Biochemist: The target is the transcriptional regulator MraZ from Candidatus Glassbacteria: MKHWGRVTNSLDSKGRVSLPPRFRVAGVESYVLNRGLDGCLYLYTPEQYEKTLETLHNLPGNKKNLRFFMREWTKHTTDVVPDKQNRILISKELLELAGLKKEVIFQGANERVEIWDPERQEQYTRRFHEEQALTFEDIAEIFD

The starting nanobody, numbered sequentially along its chain, is: EVQLVESGGGLVQAGGSLRLSCVASGIIGRFNPLAWYRQPPGNERDWVATIVGSYLDYADSVKGRFTVSRDNAKNTLYLQMNSLEPEDTATYYCWDDQRKIWGQGTLVTVSS

Predicted starting complex, target first:
């Protein structure tokens, strides 16, 4: 399943947020929530997460460093089951890691969904532009 | 509050096999990282194996001899130990990396 699009929802007082319909996958009862690499959270179906683990495990390089990365990568992973109103509960730890307050952006990212605090996403996008000097026009030129 | 309880340890001859179990008192998610560690007499705890979903990894000293697995319906982590040697003698602990909790351990003694 590939994901695309951007939806903003709100956290309730218990740390629950509605999973947008476009990111609900038929036959999936439980999702996987993990910290992202860039200050967001990653949301996966079980199949997507298994593929990610397999890809990471098969990376070339030093096995000791890979073991350390895999341990650090997986240590915050939680299974989340949407409730009857299709809300997922985000743990206090993950809320803090991702800086989630009230508004939450769900961003489709191909084989995963990213969950962002709006201010963090804006800061991440700004840093990306400043560091790489890429614009939409630069990217469009690549596809000529 | 989740608790982990290991069992299945005992005395076994070199070359023998043993299966350890670690039962959790509550539900542990499929992708919650679980691991086996062992503490040889007079030494520190050494990592043995890790399981996260279908991802499995092993210490070099036990590869090909030990197999980690889990039964999510029973909230149980297993360690199948084959071709045991005296240096495998240790207290074996299960570890829940998300909750940062240890089991009480189960002693495995491998005789010559």
């Amino acid at each position: 399943m590939k994901h695309w699009g951007r939806v903003t929802n709100s956290l309730d007082s218990k740390g629950r947020v509605s999973l947008p319909p476009r990111f609900r996958v038929a036959g999936v009862e439980s999702y996987v929530l993990n910290r992202g690499l860039d200050g967001c959270l990653y949301l996966y179906t079980p199949e997507q997460y298994e593929k990610t683990l397999e890809t990471l495990h098969n990376l070339p390089g030093n096995k000791k460093n890979l073991r350390f990365f895999m341990r650090e990568w997986t240590k915050h992973t939680t299974d989340v089951v949407p409730d009857k109103q299709n809300r997922i509960l985000i743990s206090k730890e993950l809320l803090e890691l991702a800086g989630l307050k009230k508004e939450v952006i769900f961003q489709g990212a191909n084989e995963r969904v990213e969950i962002w605090d709006p201010e963090r996403q804006e800061q991440y996008t700004r840093r990306f532009h400043e560091e790489q000097a890429l614009t939409f026009e630069d990217i469009a030129e690549i596809f000529d | 509050e989740v608790q982990l309880v290991e069992s299945g340890g005992g005395l076994v001859q070199a070359g023998g096999s043993l299966r350890l179990s670690c039962v959790a008192s509550g539900i542990i998610g499929r992708f919650n990282p679980l691991a086996w560690y062992r503490q040889p007499p007079g030494n520190e705890r050494d990592w043995v194996a890790t399981i996260v979903g279908s991802y499995l990894d092993y210490a070099d000293s036990v590869k090909g001899r030990f197999t980690v697995s889990r039964d999510n319906a029973k909230n149980t982590l297993y360690l199948q130990m084959n071709s045991l040697e005296p240096e495998d003698t240790a207290t074996y602990y299960c570890w829940d990396d998300q909750r940062k909790i240890w089991g009480q351990g189960t002693l495995v003694t491998v005789s010559s």

How does it sit?

Structural biologist: All structures and binding effects here are computed from modelled interfaces, not measured. In CDR1, Phe31 lies against the target's Val32, Pro46, Tyr49, Glu50 and Leu53, while Arg30 pairs with target Glu50. Both make backbone hydrogen bonds to target Asp79. CDR2 and nearby framework cover the target helices bearing Glu50, Arg67 and Thr74.

Biochemist: The first candidate, p.Phe31Ile + p.Tyr55Ile, replaces that phenylalanine and a CDR2 tyrosine touching target Leu53, His57 and Met70. True or false: predicted binding weakens.

Structural biologist: True, greatly. No reliable pose emerges. Losing aromatic surface may be responsible, but the two substitutions cannot be separated.

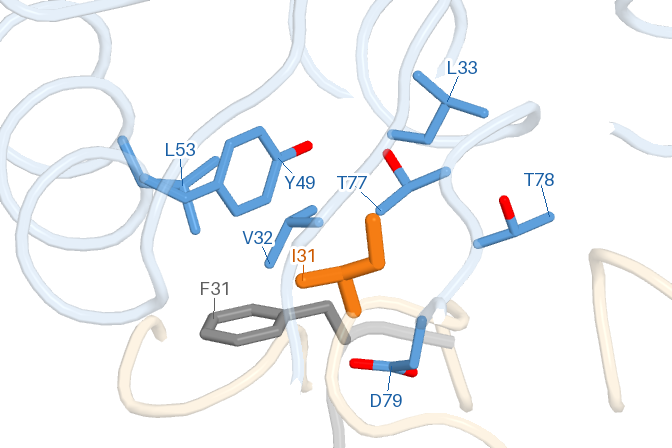
p.Phe31Ile overlaid on the earlier pose near target Tyr49 and Leu53, with the old side chain gray, the new orange and target residues blue. Here and below, any dashes link polar atoms that lie close in one sampled model; only those that persist from model to model count as bonds in the text.

Biochemist: Would p.Phe31Tyr + p.Gln98Asn be expected to raise or lower binding? Gln98, in CDR3, only grazes target Lys75, Thr77 and Thr78.

Structural biologist: Raise it, most likely, making this the baseline for further substitutions. Tyr31 keeps most of the ring's packing and adds a hydrogen bond to target Glu50, while Asn98 bonds to the target's Thr77 backbone. Either could account for the gain.

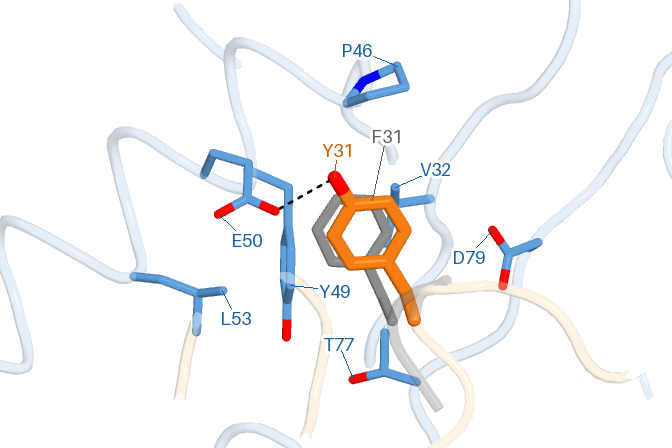
p.Phe31Tyr among target Val32, Pro46, Tyr49 and Glu50.

Biochemist: Pro33 in CDR1 now just brushes target Thr74 and Thr77. Does p.Pro33Ser impair binding?

Structural biologist: Yes, severely, in the prediction. Serine still brushes Thr74, but Arg30 loses its salt bridge and Tyr31 its contacts with target Asp79. Proline's rigidity probably holds the loop in shape.

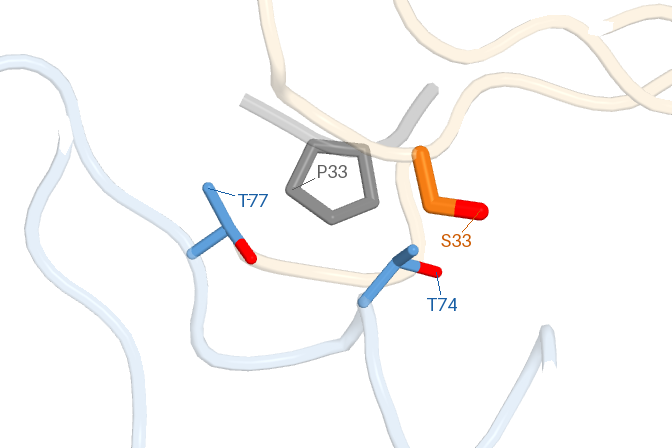
p.Pro33Ser beside target Thr74 and Thr77.

Biochemist: p.Tyr31Val + p.Asp97Asn replaces the ring beside target Tyr49 and a CDR3 aspartate skimming target Lys75 and His76. True or false: binding weakens.

Structural biologist: True, the predicted loss is large. The nanobody docks differently, with Val31 against target Leu37 and Asn97 near target Asn58. Valine may be too small to replace the ring, though this pair doesn't isolate it.

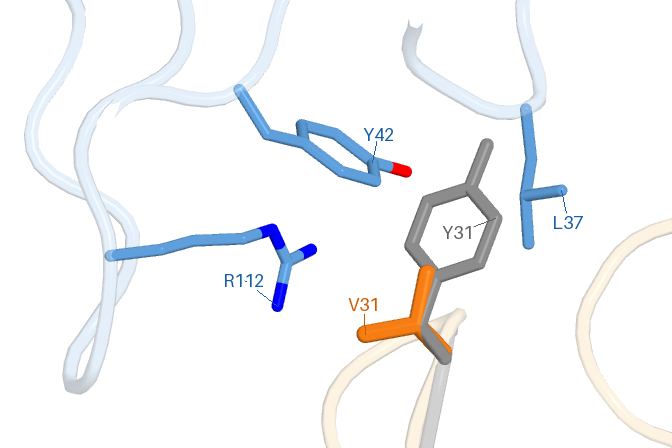
p.Tyr31Val near target Leu37 and Tyr42, with the old binder overlaid on the new pose.

Biochemist: Ser54 in CDR2 hydrogen-bonds to target Glu50 through backbone and side chain. Would p.Ser54Tyr raise or lower binding?

Structural biologist: Lower it sharply, the model predicts. Tyrosine rests against Glu50 without those bonds, and Arg30's salt bridge disappears. Its bulk seems to disrupt that polar network.

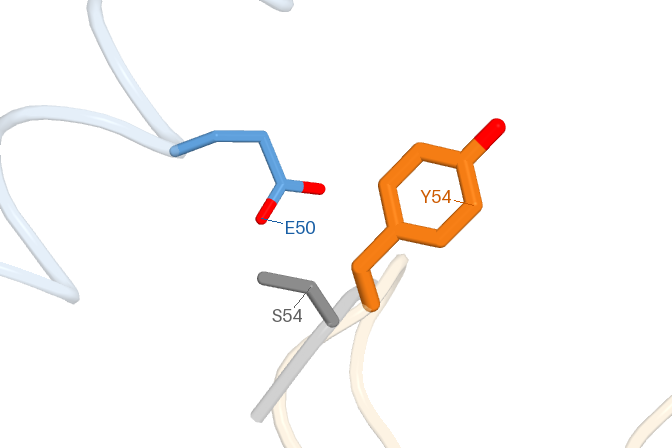
p.Ser54Tyr beside target Glu50.

Biochemist: Gly29 in CDR1 scarcely reaches target Asp79, which Tyr31 leans on. Does p.Gly29Lys + p.Tyr31Ile impair binding?

Structural biologist: Yes, predicted binding falls. In a different pose, Lys29 pairs with target Glu114, and Ile31 meets target Leu37, Tyr42 and Trp73. These contacts apparently cannot compensate for the original site.

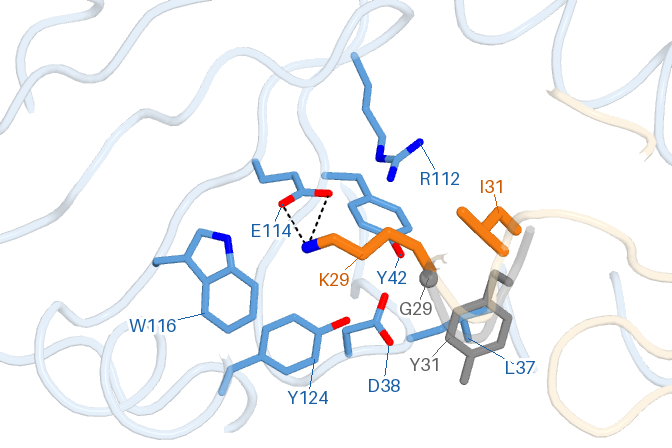
p.Gly29Lys + p.Tyr31Ile near target Leu37 and Glu114, with the old binder overlaid on the new pose.

Biochemist: Asn98 bonds to the target's Thr77 backbone. True or false: p.Asn98Tyr weakens binding.

Structural biologist: False; predicted binding barely shifts, so Asn98 stays. Tyrosine lies along target His76, Thr77 and Thr78 and hydrogen-bonds to target Ser91, perhaps just offsetting the lost bond.

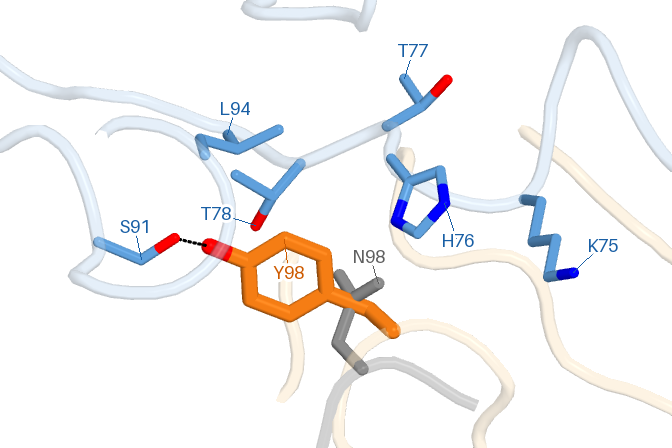
p.Asn98Tyr near target His76, Thr77, Thr78 and Ser91.

Biochemist: p.Gly29Asn + p.Tyr31Leu again changes the glycine and tyrosine beside target Asp79. Would binding rise or fall?

Structural biologist: It is expected to fall steeply, with no dependable pose. Leucine's hydrophobicity may be no substitute for a flat ring, although losing glycine's flexibility could also matter.

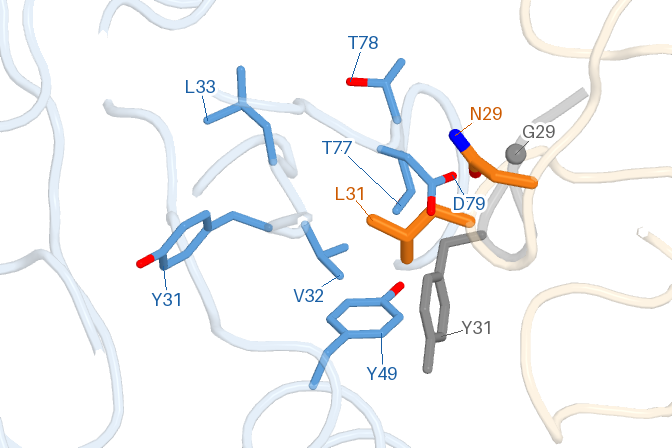
p.Gly29Asn + p.Tyr31Leu overlaid on the earlier pose near target Val32, Tyr49 and Asp79.

Biochemist: Asp97 makes only glancing contact with target Lys75 and His76. Does p.Asp97Asn alone impair binding?

Structural biologist: No, predicted binding improves, and it joins the baseline. Asn97 bonds to the target's Lys75 backbone, plausibly because an amide can donate a hydrogen bond where a carboxylate cannot. Binder Asn32 also gains a backbone bond to target Asp79. This points to valine as the problem in the earlier pair.

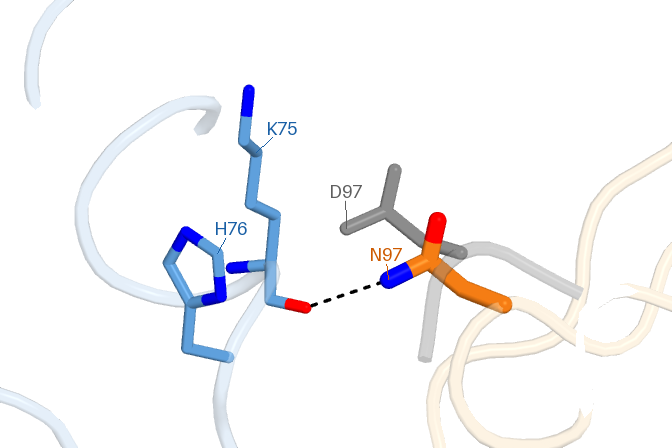
p.Asp97Asn beside target Lys75 and His76.

Biochemist: Leu56 in CDR2 has no consistent target contact. True or false: p.Leu56Lys weakens binding.

Structural biologist: False; modelled binding is about the same. Lysine finds no steady partner either, which probably explains it. Leu56 stays.

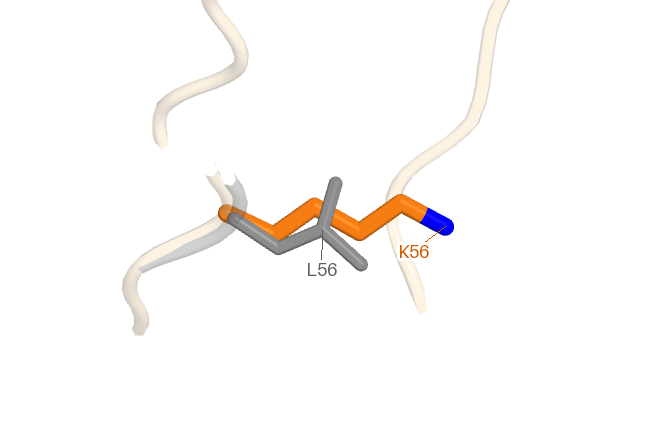
p.Leu56Lys, with no target residue close enough to draw.

Biochemist: Back to Ser54 and its bonds to target Glu50: would p.Ser54His raise or lower binding?

Structural biologist: Lower it greatly, by prediction. Histidine keeps both kinds of hydrogen bond, yet Arg30 again loses its salt bridge. Both larger residues may crowd the arginine away from Glu50.

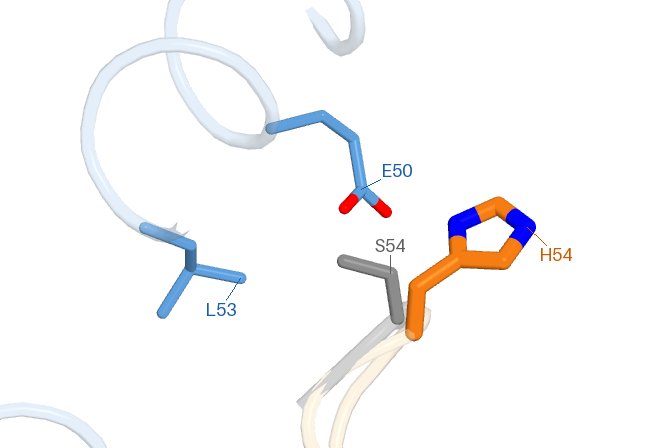
p.Ser54His beside target Glu50 and Leu53.

Biochemist: Arg30 and Tyr31 both engage target Glu50 and Asp79. Does p.Arg30Tyr + p.Tyr31Lys impair binding?

Structural biologist: Yes, predicted binding drops heavily, and no convincing pose remains. A ring and a positive charge are still present, which suggests their placement matters.

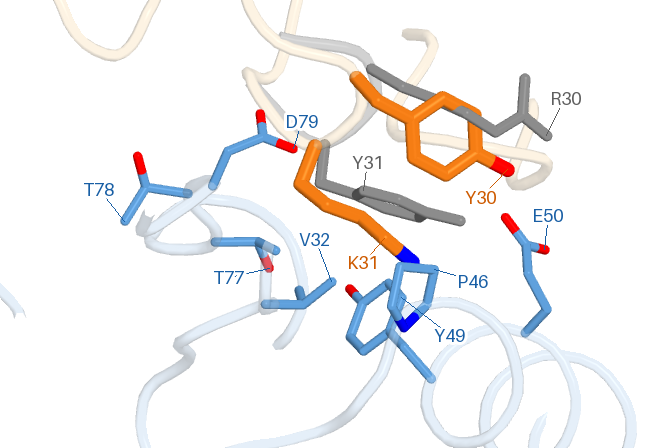
p.Arg30Tyr + p.Tyr31Lys overlaid on the earlier pose near target Glu50 and Asp79.

Biochemist: True or false: p.Arg30Tyr + p.Tyr31Pro, replacing those same partners of target Glu50, weakens binding.

Structural biologist: True, by a wide computed margin. The nanobody shifts, with Tyr30 making a backbone bond to target Arg112 and Pro31 touching target Leu37, Tyr42 and Trp73. Losing both salt bridge and ring probably unseats CDR1.

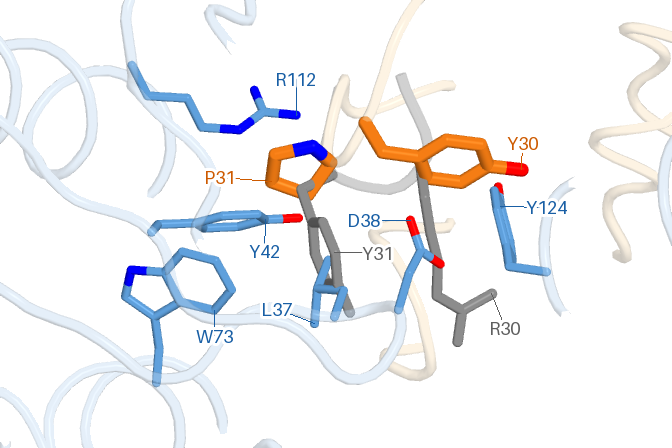
p.Arg30Tyr + p.Tyr31Pro near target Trp73 and Arg112, with the old binder overlaid on the new pose.

Biochemist: Tyr31 nestles against target Val32, Pro46 and Tyr49. Would p.Tyr31Asn alone raise or lower binding?

Structural biologist: The prediction is far lower. The pose changes, with Asn31 touching target Leu37 and bonding to target Tyr42. This isolates position 31, where hydrogen-bonding ability without a ring appears insufficient.

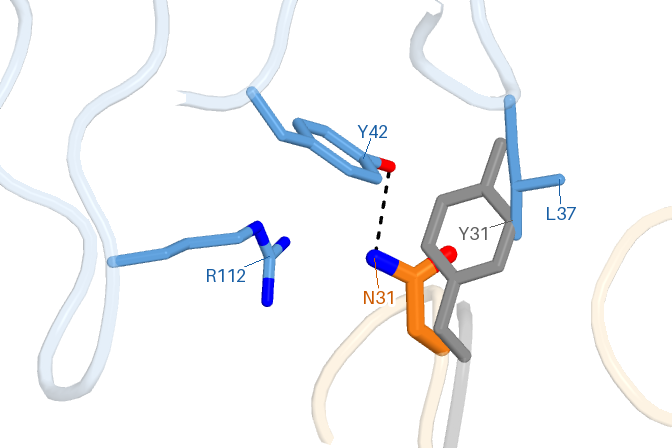
p.Tyr31Asn near target Leu37 and Tyr42, with the old binder overlaid on the new pose.

Biochemist: Asn97 holds the target's Lys75 backbone. Does p.Asn97Arg impair binding?

Structural biologist: No, it improves predicted binding and enters the baseline. The long, positive arginine reaches target Glu93. That salt bridge seemingly outweighs losing the backbone bond and a bond from Asn98 to target Thr78.

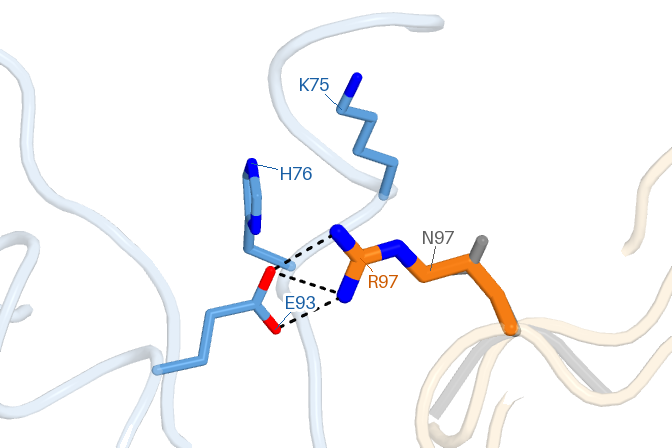
p.Asn97Arg near target Lys75, His76 and Glu93.

Biochemist: True or false: p.Arg97Glu, replacing that partner of target Glu93, weakens binding.

Structural biologist: True, it is modelled as weaker. Glutamate rests against target Lys75 and Asn98 regains its lost bond, but the salt bridge is gone. Positive charge seems to suit this position better.

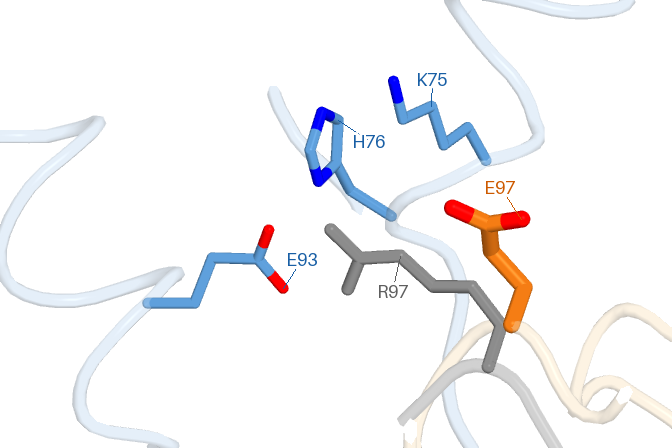
p.Arg97Glu near target Lys75, His76 and Glu93.

Biochemist: Val52 in CDR2 sits against target Thr74 and Thr77. Would p.Val52Tyr raise or lower binding?

Structural biologist: A large drop is predicted. Tyrosine contacts target Leu53, Met70 and Thr74, but Arg97 loses its salt bridge, and Pro33 and Tyr55 each lose a packing contact. Despite some gains elsewhere, the ring may wedge the surfaces out of alignment.

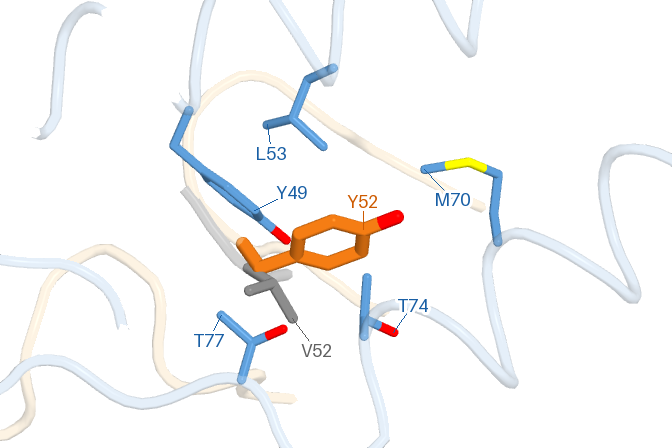
p.Val52Tyr among target Leu53, Met70, Thr74 and Thr77.

Biochemist: Does p.Tyr31Ala, replacing the ring against target Pro46 and Tyr49, impair binding?

Structural biologist: Yes, predicted binding is far weaker, with no trustworthy pose. A methyl group presumably cannot cover that surface.

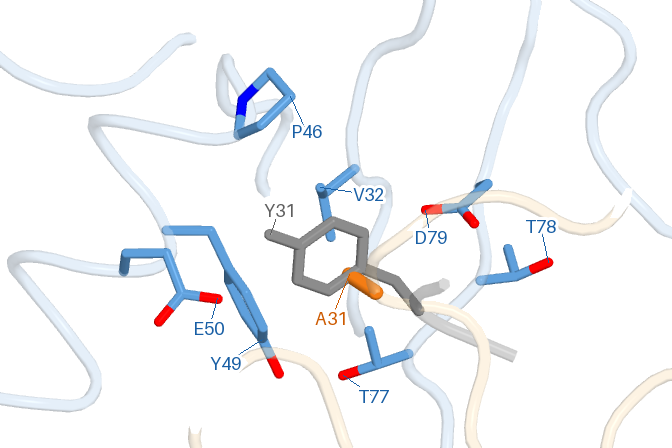
p.Tyr31Ala with target Val32, Pro46, Tyr49 and Glu50.

Biochemist: Which design comes out best?

Structural biologist: The one carrying p.Phe31Tyr + p.Asp97Arg + p.Gln98Asn, predicted to bind far better than the start: EVQLVESGGGLVQAGGSLRLSCVASGIIGRYNPLAWYRQPPGNERDWVATIVGSYLDYADSVKGRFTVSRDNAKNTLYLQMNSLEPEDTATYYCWDRNRKIWGQGTLVTVSS

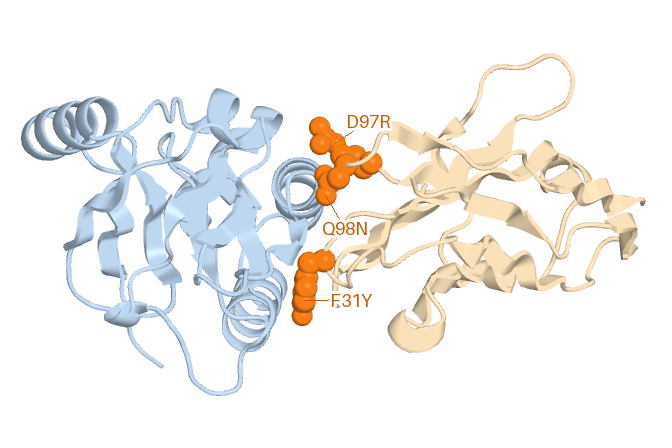
The final complex, with the target pale blue, the binder pale orange and side chains differing from the start as orange spheres.

Biochemist: So what does this target want from a binder?

Structural biologist: The predictions favor an aromatic ring at binder position 31, against target Val32, Pro46 and Tyr49, with Arg30 and a small Ser54 sharing target Glu50. They favor proline at 33, compact valine at 52, and arginine at 97 to reach target Glu93. Tyr55 packs against the target helices, though its contribution is never isolated. Position 98 accepts asparagine or tyrosine, and 56 leucine or lysine. They argue against nonaromatic residues at 31, negative charge at 97, and bulky rings at 52 or 54, where extra local contact comes with a broken salt bridge elsewhere.